Redesigning a nanobody against a phage connector protein

The target is a phage gp6-like head-tail connector protein from bacteria.

Target sequence: MAITLDEMKKYLRVDFTDDDALIEKLMSEAKNRCLDILRIEADKKATLDTSSISNFDMALMYCVAYTYEHREDCDYKSLNLTLRALLYADREARF

Starting nanobody, numbered sequentially rather than by an antibody scheme: QVQLQESGGGLVQAGGSLRLSCAASGNTSSIDLMGWYRQAPGKEREFVAAIRKRGLALYADSVKGRFTISRDNAKNTVYLQMNSLKPEDTAVYYCASLSNGYWGQGTQVTVSS

The predicted pose of the binder on its target:
């Protein structure tokens, strides 16, 4: 089930509307970043049902929260490492 | 370098509770998201819960309402309170610092019926 703007705002503890467009943009960017980490090809991204991907919503929520808080000083290496750990839990165990 | 030390595992009856701890030491200033994964015999490791330095928490659906993650930033320690335990919660529980890729050695939790 896709995360709605209202659900994301509850997670972020944002109860005003001034940042709605920003949060929607960050949600779209977070989805693309998570799908890139999963190596989903660009032509499949729009039609993929993410409800079958373990931890996808949690990774998306983390990514939006992190980028919302760090818009001018985002550490993308740390962000991507965190997202990989959330999206690829079983892959990390084999190394 | 960061070291993670789990404690609090053990044997418990179904319906019981356990509290796991994970103490981080070393260069802890870069730690943000910390949490717990678990791996049962013959299964893939799965996410359980994680908490950010500022206290925002994430939970797997299978543990929501039963497990609570918390954090003491002064001690660099993360806790997992596990209530209403079920036999399917039996696993080795691993602490992780997800933002920099460090993992603990794991602590066994066994829930008997």
């Amino acid at each position: 089930m896709a995360i709605t703007l209202d659900e994301m705002k509850k997670y972020l503890r944002v109860d005003f509307t001034d940042d709605d467009a920003l949060i929607e943009k960050l949600m779209s960017e977070a989805k693309n970043r998570c799908l890139d980490i999963l190596r989903i090809e660009a032509d499949k991204k729009a039609t993929l049902d993410t409800s079958s991907i373990s931890n996808f919503d949690m990774a998306l929520m983390y990514c939006v929260a992190y980028t919302y808080e760090h818009r001018e000083d985002c550490d993308y290496k740390s962000l991507n490492l965190t997202l990989r750990a959330l999206l690829y839990a079983d892959r990390e165990a084999r190394f | 370098q960061v070291q993670l030390q789990e404690s609090g595992g053990g044997l418990v009856q179904a319906g019981g509770s356990l509290r796991l701890s994970c103490a981080a030491s070393g260069n802890t200033s870069s730690i943000d998201l910390m949490g717990w994964y678990r791996q049962a015999p013959g299964k893939e490791r799965e996410f359980v819960a994680a908490i950010r330095k500022r206290g925002l928490a994430l939970y797997a659906d299978s543990v929501k309402g039963r497990f609570t993650i918390s954090r003491d930033n002064a001690k660099n320690t993360v806790y997992l309170q596990m209530n209403s335990l079920k036999p399917e919660d039996t696993a080795v529980y691993y602490c992780a610092s997800l933002s920099n890729g460090y993992w603990g050695q794991g602590t066994q939790v066994t829930v008997s019926s």

Every structure and binding outcome here is a computed prediction, and nothing has been measured.

The binder's Arg54, in CDR2, rests against the target's Glu69 and forms a salt bridge with it. What is the verdict on R54H? Neutral: predicted binding is flat, and arginine stays. Histidine hydrogen-bonds to the same glutamate, which suggests that the salt bridge is replaceable.

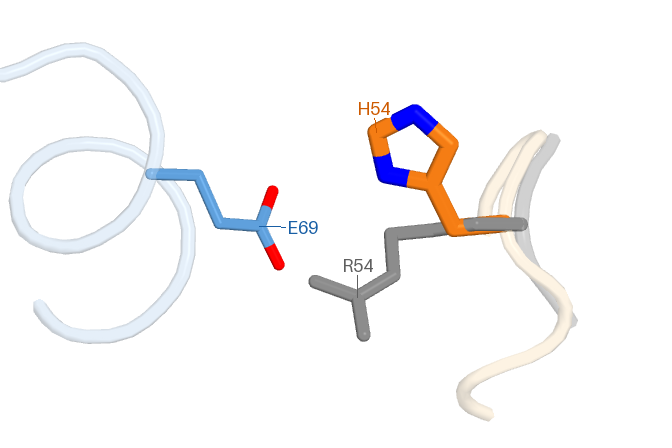
R54H beside target Glu69, with the old side chain gray, the new one orange and the target blue. In every panel, a dashed line is a polar contact in that particular model; the text counts only contacts that most of the models share.

In the binder, Ala57 of CDR2 grazes target Tyr11 and Arg13, while Ser99 of CDR3 makes a backbone hydrogen bond to target Ser78. Does A57P/S99G improve binding? Yes, predicted binding improves, making this the best design so far. Pro57 keeps the same light contacts, and the Gly99 backbone now also bonds to target Thr82, though binder Phe47 loses target Asn55. The added bond may help, but neither replacement can be credited alone.

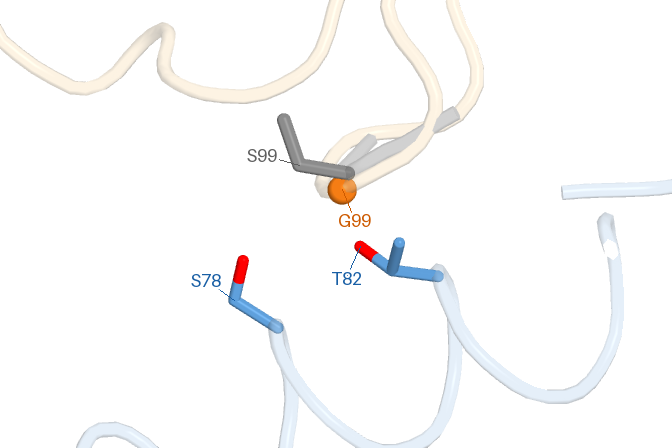
S99G with target Ser78 and Thr82.

Asp32, in the binder's CDR1, hydrogen-bonds to target Tyr62. In which direction does D32I push binding? Sharply downward in the prediction, with no reliable placement on the target. Isoleucine's side chain cannot hydrogen-bond, so the replacement probably removes a polar anchor.

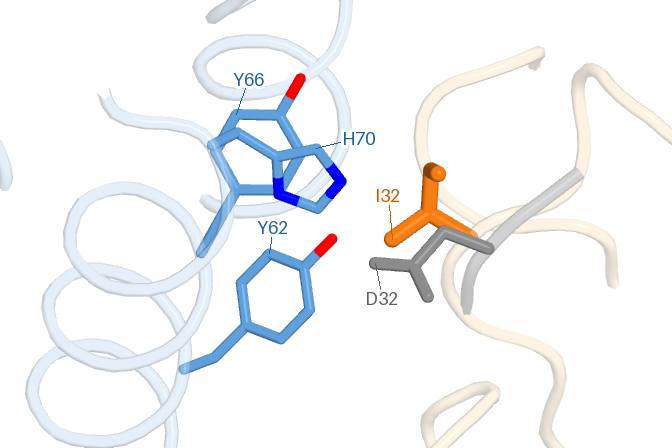
D32I with target Tyr62, Tyr66 and His70.

Arg52 in CDR2 lies against target Tyr62 and Ala65 and forms a salt bridge with Glu69, while Gly101 in CDR3 brushes target Phe95. If the best design so far acquires R52I/G101F, which way does binding move? Probably nowhere: the prediction is flat, and the pair is dropped. Ile52 keeps only the tyrosine contact, Phe101 meets target Leu81, and the Pro57 backbone bonds to target Tyr11. Lost contacts with target Thr82 and Asp90 may offset the gains.

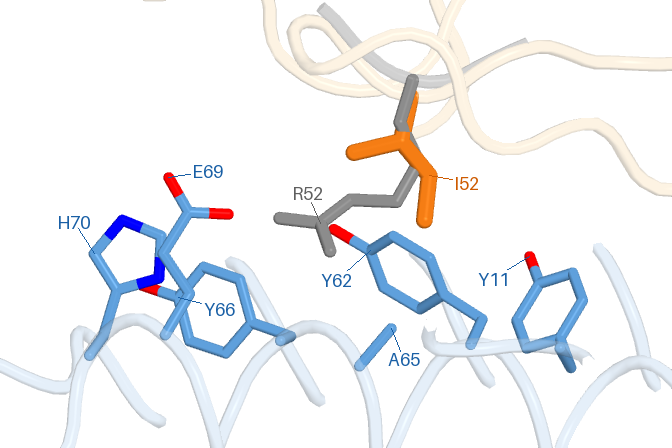
R52I with target residues including Tyr62, Ala65 and Glu69.

Leu58 in CDR2 nestles among target Tyr11, Met58 and Met61. Would a binder carrying L58A hold on more strongly? No, it is predicted to weaken greatly, and no dependable complex emerges. Alanine's lone methyl group likely leaves this hydrophobic patch unfilled.

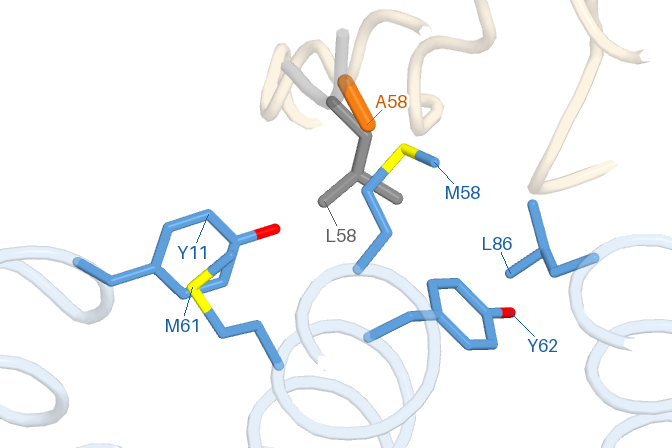
L58A with target residues including Tyr11, Met58 and Met61.

Leu33 in CDR1 sits against target Tyr62 and Thr82. How would you judge L33K? Strongly unfavorable: predicted binding drops, and the binder's position becomes uncertain. A plausible cause is the cost of burying a charge where leucine offers a nonpolar surface.

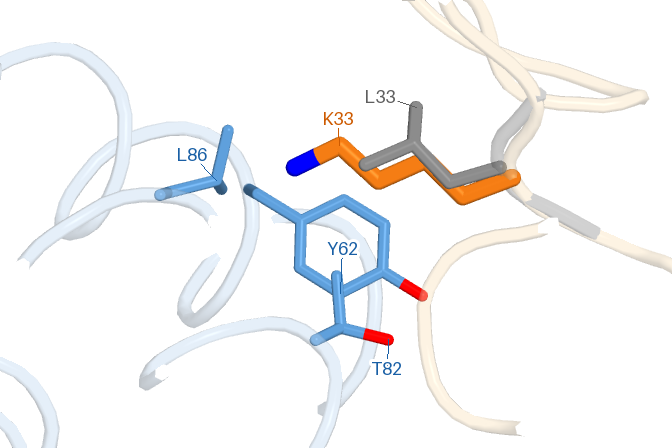
L33K laid onto the earlier design's pose, with target Tyr62, Thr82 and Leu86.

Leu98 in CDR3 covers Thr82, Ala85 and Leu86 on a target helix. Does the L98N version bind better than the best design so far? No, predicted binding declines steeply, with no convincing bound arrangement. Asparagine is close to leucine in size, but its polar amide seems a poor match for this largely nonpolar surface.

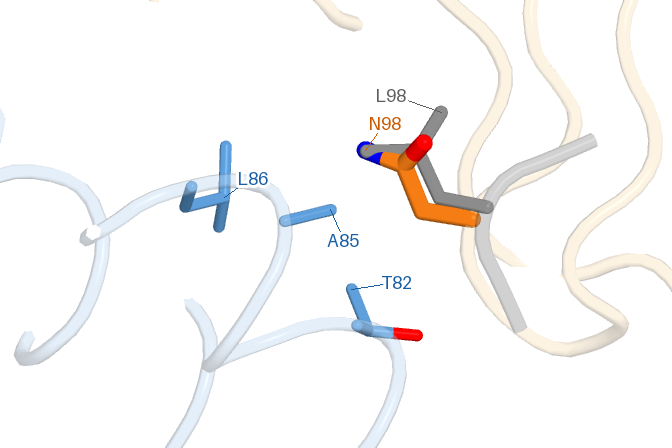
L98N with target Thr82, Ala85 and Leu86.

This step changes both binder Asp32, which bonds to target Tyr62, and binder Arg54, which pairs with target Glu69. Where does D32E/R54P push binding? Downward, according to the prediction. Glu32 only skims target Tyr62 and Tyr66, Pro54 has no lasting contact, and contacts with target Thr82 and Asp90 are lost elsewhere. Glutamate may be too long to preserve the hydrogen bond, although proline could also be responsible.

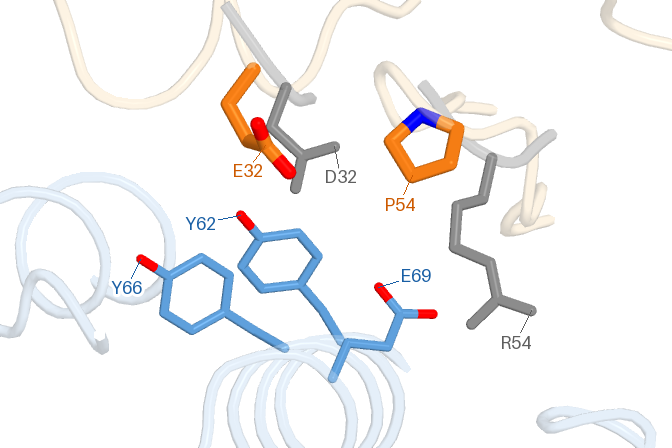
D32E/R54P with target Tyr62, Tyr66 and Glu69.

Binder Leu58 still touches target Tyr11, Met58 and Met61. Suppose the design acquires L58V: which way does binding go? Most likely far downward, as the prediction yields no trustworthy pose. Valine is hydrophobic but shorter and branched nearer the backbone, so reach and shape appear to matter here.

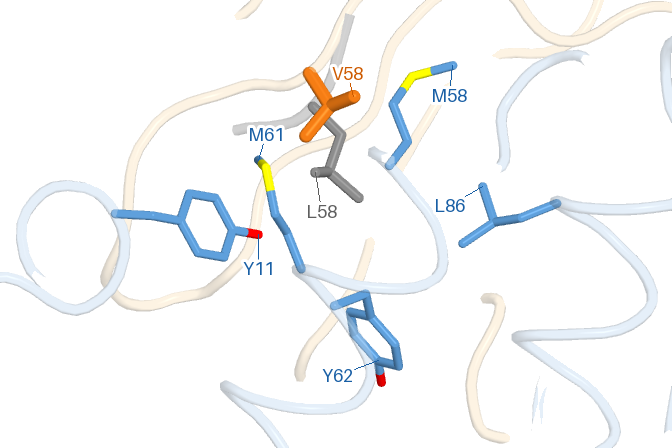
L58V with target residues including Tyr11, Met58 and Met61.

Binder Leu98 lies across target Thr82, Ala85 and Leu86. Would L98Y make binding stronger? No, it is expected to stay about the same, so leucine remains. Tyr98 keeps target Ala85 and Leu86 and trades Thr82 for Phe95. The binder also gains a backbone bond to target Tyr11, while losing one to Thr82 and its packing against Asp90. The ring seems an adequate substitute for leucine's nonpolar bulk.

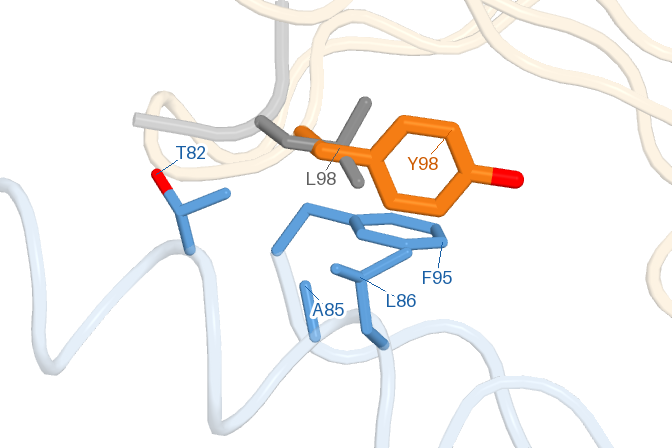
L98Y with target Thr82, Ala85, Leu86 and Phe95.

Leu56 in CDR2 leans on target Tyr11 and Arg13. What verdict does L56K earn? A very unfavorable one: computed binding falls, and the binder cannot be placed with confidence. Lysine probably gives up hydrophobic packing while bringing a positive charge close to the target's arginine.

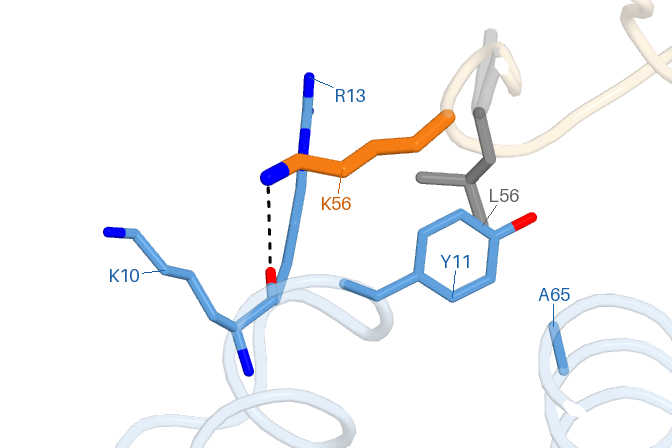
L56K with target Lys10, Tyr11, Arg13 and Ala65.

Back in CDR3, Leu98 contacts target Thr82, Ala85 and Leu86. Is binding improved with L98S? No, it is predicted to decline. Ser98 only grazes target Thr82, and binder Gly99 loses its bond to that residue, though binder Leu58 picks up target Tyr62. Lost nonpolar bulk is again the likely cause, but the contacts do not explain why serine costs less than asparagine.

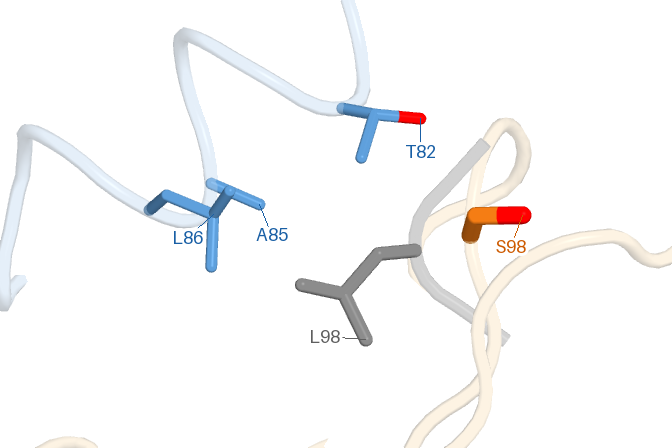
L98S with target Thr82, Ala85 and Leu86.

Binder Gly99 bonds through its backbone to target Ser78 and Thr82. Which way does G99K send binding? Far downward in the model, leaving no credible pose. A long, charged side chain may be hard to accommodate where the backbone approaches the helix so closely.

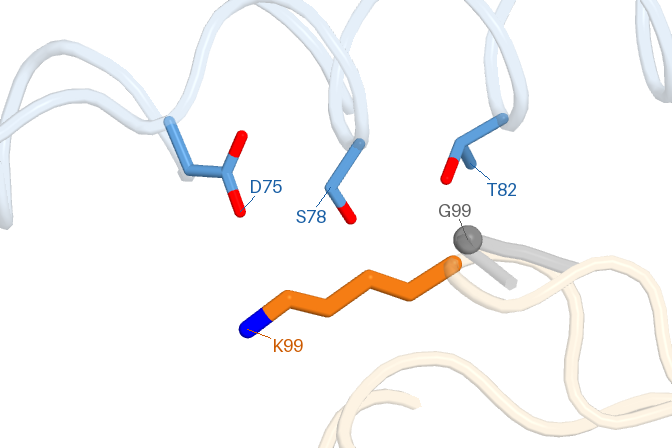
G99K laid onto the earlier design's pose, with target Asp75, Ser78 and Thr82.

Binder Leu33 presses against target Tyr62 and Thr82, while binder Pro57 lightly touches target Tyr11 and Arg13. If the design takes on L33Y/P57L, where does binding move? Most likely steeply downward, with the predicted complex left uncertain. Tyrosine may crowd the interface, or losing proline may loosen CDR2; this step cannot separate the two.

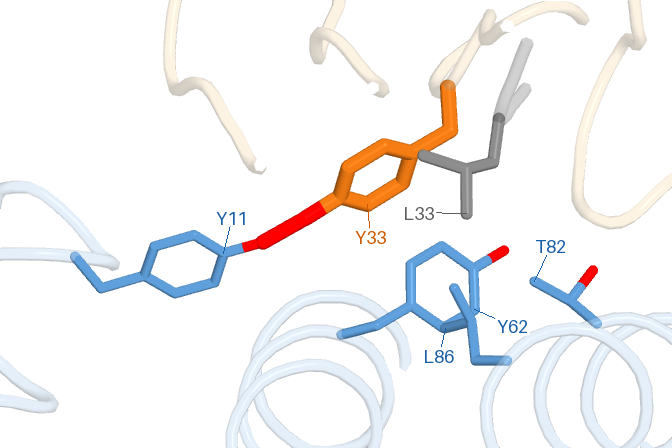
L33Y with target Tyr11, Tyr62, Thr82 and Leu86.

Tyr59 in CDR2 makes slight contact with target Met58, and binder Gly99 bonds to target Ser78 and Thr82. Would binding strengthen with Y59N/G99N? No, modelled binding stays about level, and neither replacement is kept. Asn59 remains peripheral, and the Asn99 backbone bonds only to target Ser78. Binder Leu98 loses target Thr82 while binder Leu58 gains target Leu86, perhaps in compensation.

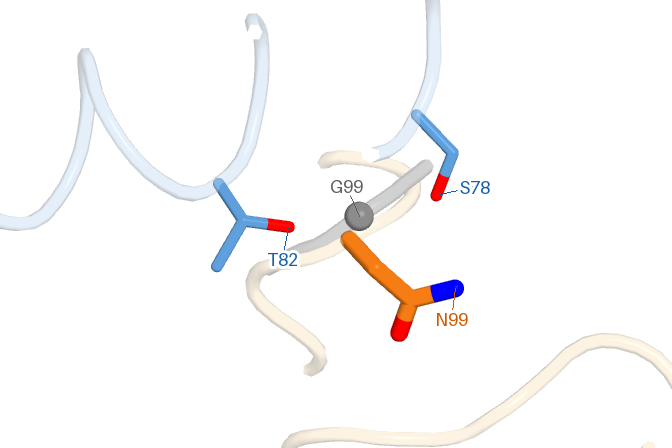
G99N with target Ser78 and Thr82.

Binder Arg52 still touches target Tyr62 and Ala65 and pairs with Glu69. What is your verdict on R52G? Favorable: predicted binding goes up, and this becomes the best design so far. Gly52 has no persistent target contact, but binder Asp32 now packs against target Tyr62. Removing a bulky side chain may let its neighbors settle closer, outweighing the lost salt bridge.

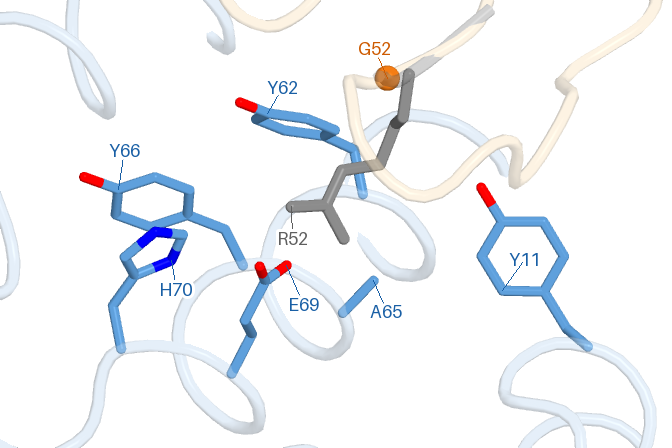
R52G with target residues including Tyr62, Ala65 and Glu69.

In this new design, binder Leu58 retains target Tyr11, Met58 and Met61. Does L58Y improve on it? No, computed binding declines. Tyr58 keeps those partners, hydrogen-bonds to target Tyr11 and reaches Tyr62, but binder Arg54 loses its salt bridge to target Glu69. The larger ring may shift CDR2 enough to cost more than its new contacts return.

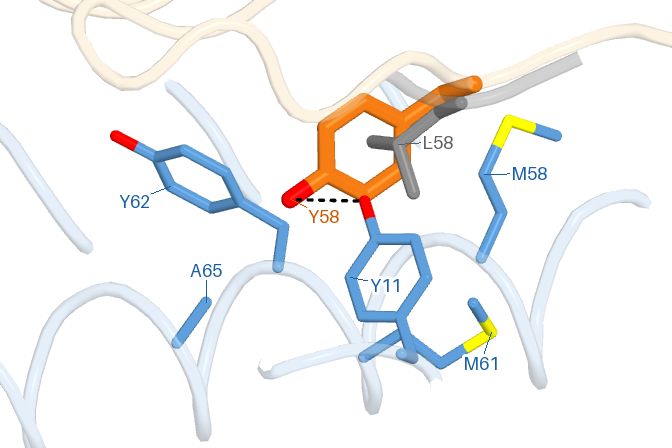
L58Y with target Tyr11, Met58, Met61, Tyr62 and Ala65.

Binder Gly52 has no regular partner on the target. In which direction does G52S push binding? Upward in the prediction, so serine is carried forward. Ser52 just brushes target Tyr62, and the binder's Leu56 backbone gains a bond to target Tyr11, while binder Leu33 loses target Leu86. Serine may steady the loop without restoring arginine's bulk.

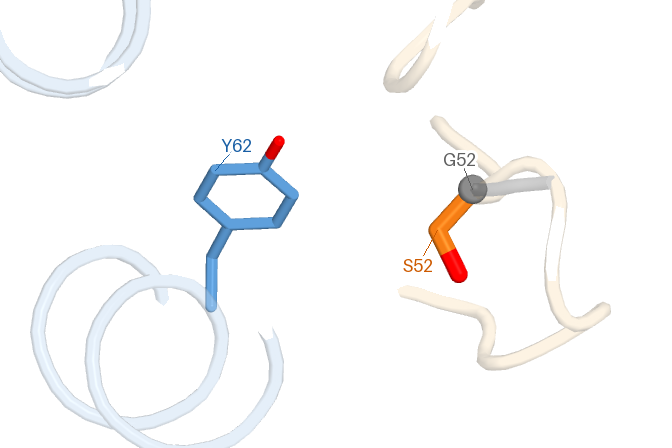
G52S with target Tyr62.

The backbone of binder Gly99 still holds target Ser78 and Thr82. If the best design so far acquires G99D, which way does binding move? Downward, the prediction says, so glycine stays. Asp99 keeps only the bond to target Thr82, and binder Leu56 loses its bond to target Tyr11. Taken with lysine and asparagine, this suggests that the position tolerates charge poorly.

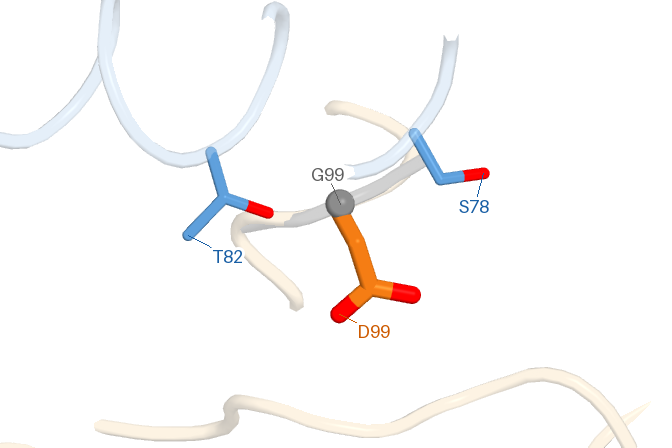
G99D with target Ser78 and Thr82.

The best design overall carries R52S/A57P/S99G. It is predicted to bind far better than the starting nanobody, with a confidently modelled interface.

Final sequence: QVQLQESGGGLVQAGGSLRLSCAASGNTSSIDLMGWYRQAPGKEREFVAAISKRGLPLYADSVKGRFTISRDNAKNTVYLQMNSLKPEDTAVYYCASLGNGYWGQGTQVTVSS

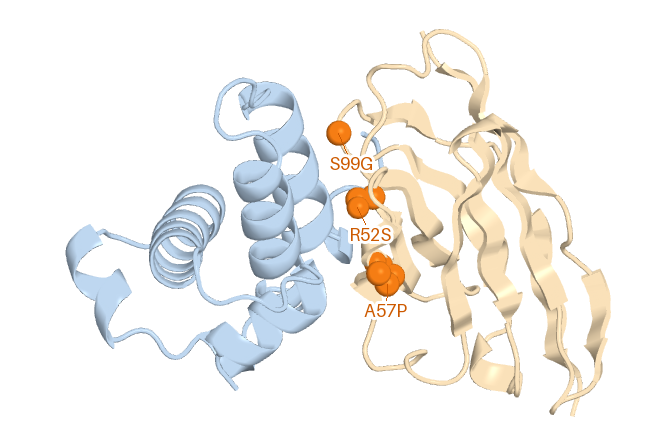
The whole final complex, with the target pale blue, the binder pale orange and the side chains that differ from the start as orange spheres.

The predictions favor a hydrophobic core of binder leucines: Leu33 against target Tyr62 and Thr82, Leu56 against target Tyr11 and Arg13, Leu58 among target Tyr11, Met58 and Met61, and Leu98 across target Thr82, Ala85 and Leu86. Position 58 prefers leucine to both the smaller and larger residues tried, whereas 98 also accepts tyrosine. The binder's framework extends this surface through Tyr37, Phe47 and Trp103, although no step tests them.

Around that core, the predictions favor binder Asp32 for its hydrogen bond to target Tyr62, and a small residue at binder position 52, with serine ahead of glycine. They also favor close backbone contact, from binder Gly55, Leu56 and Pro57 to target Arg13 and Tyr11, and from binder Gly99 to target Ser78 and Thr82. Salt bridges to target Glu69 appear optional. The binder changes to avoid are lysine at 33 or 56, isoleucine at 32, a change of size at 58, small polar side chains at 98, and either charge at 99.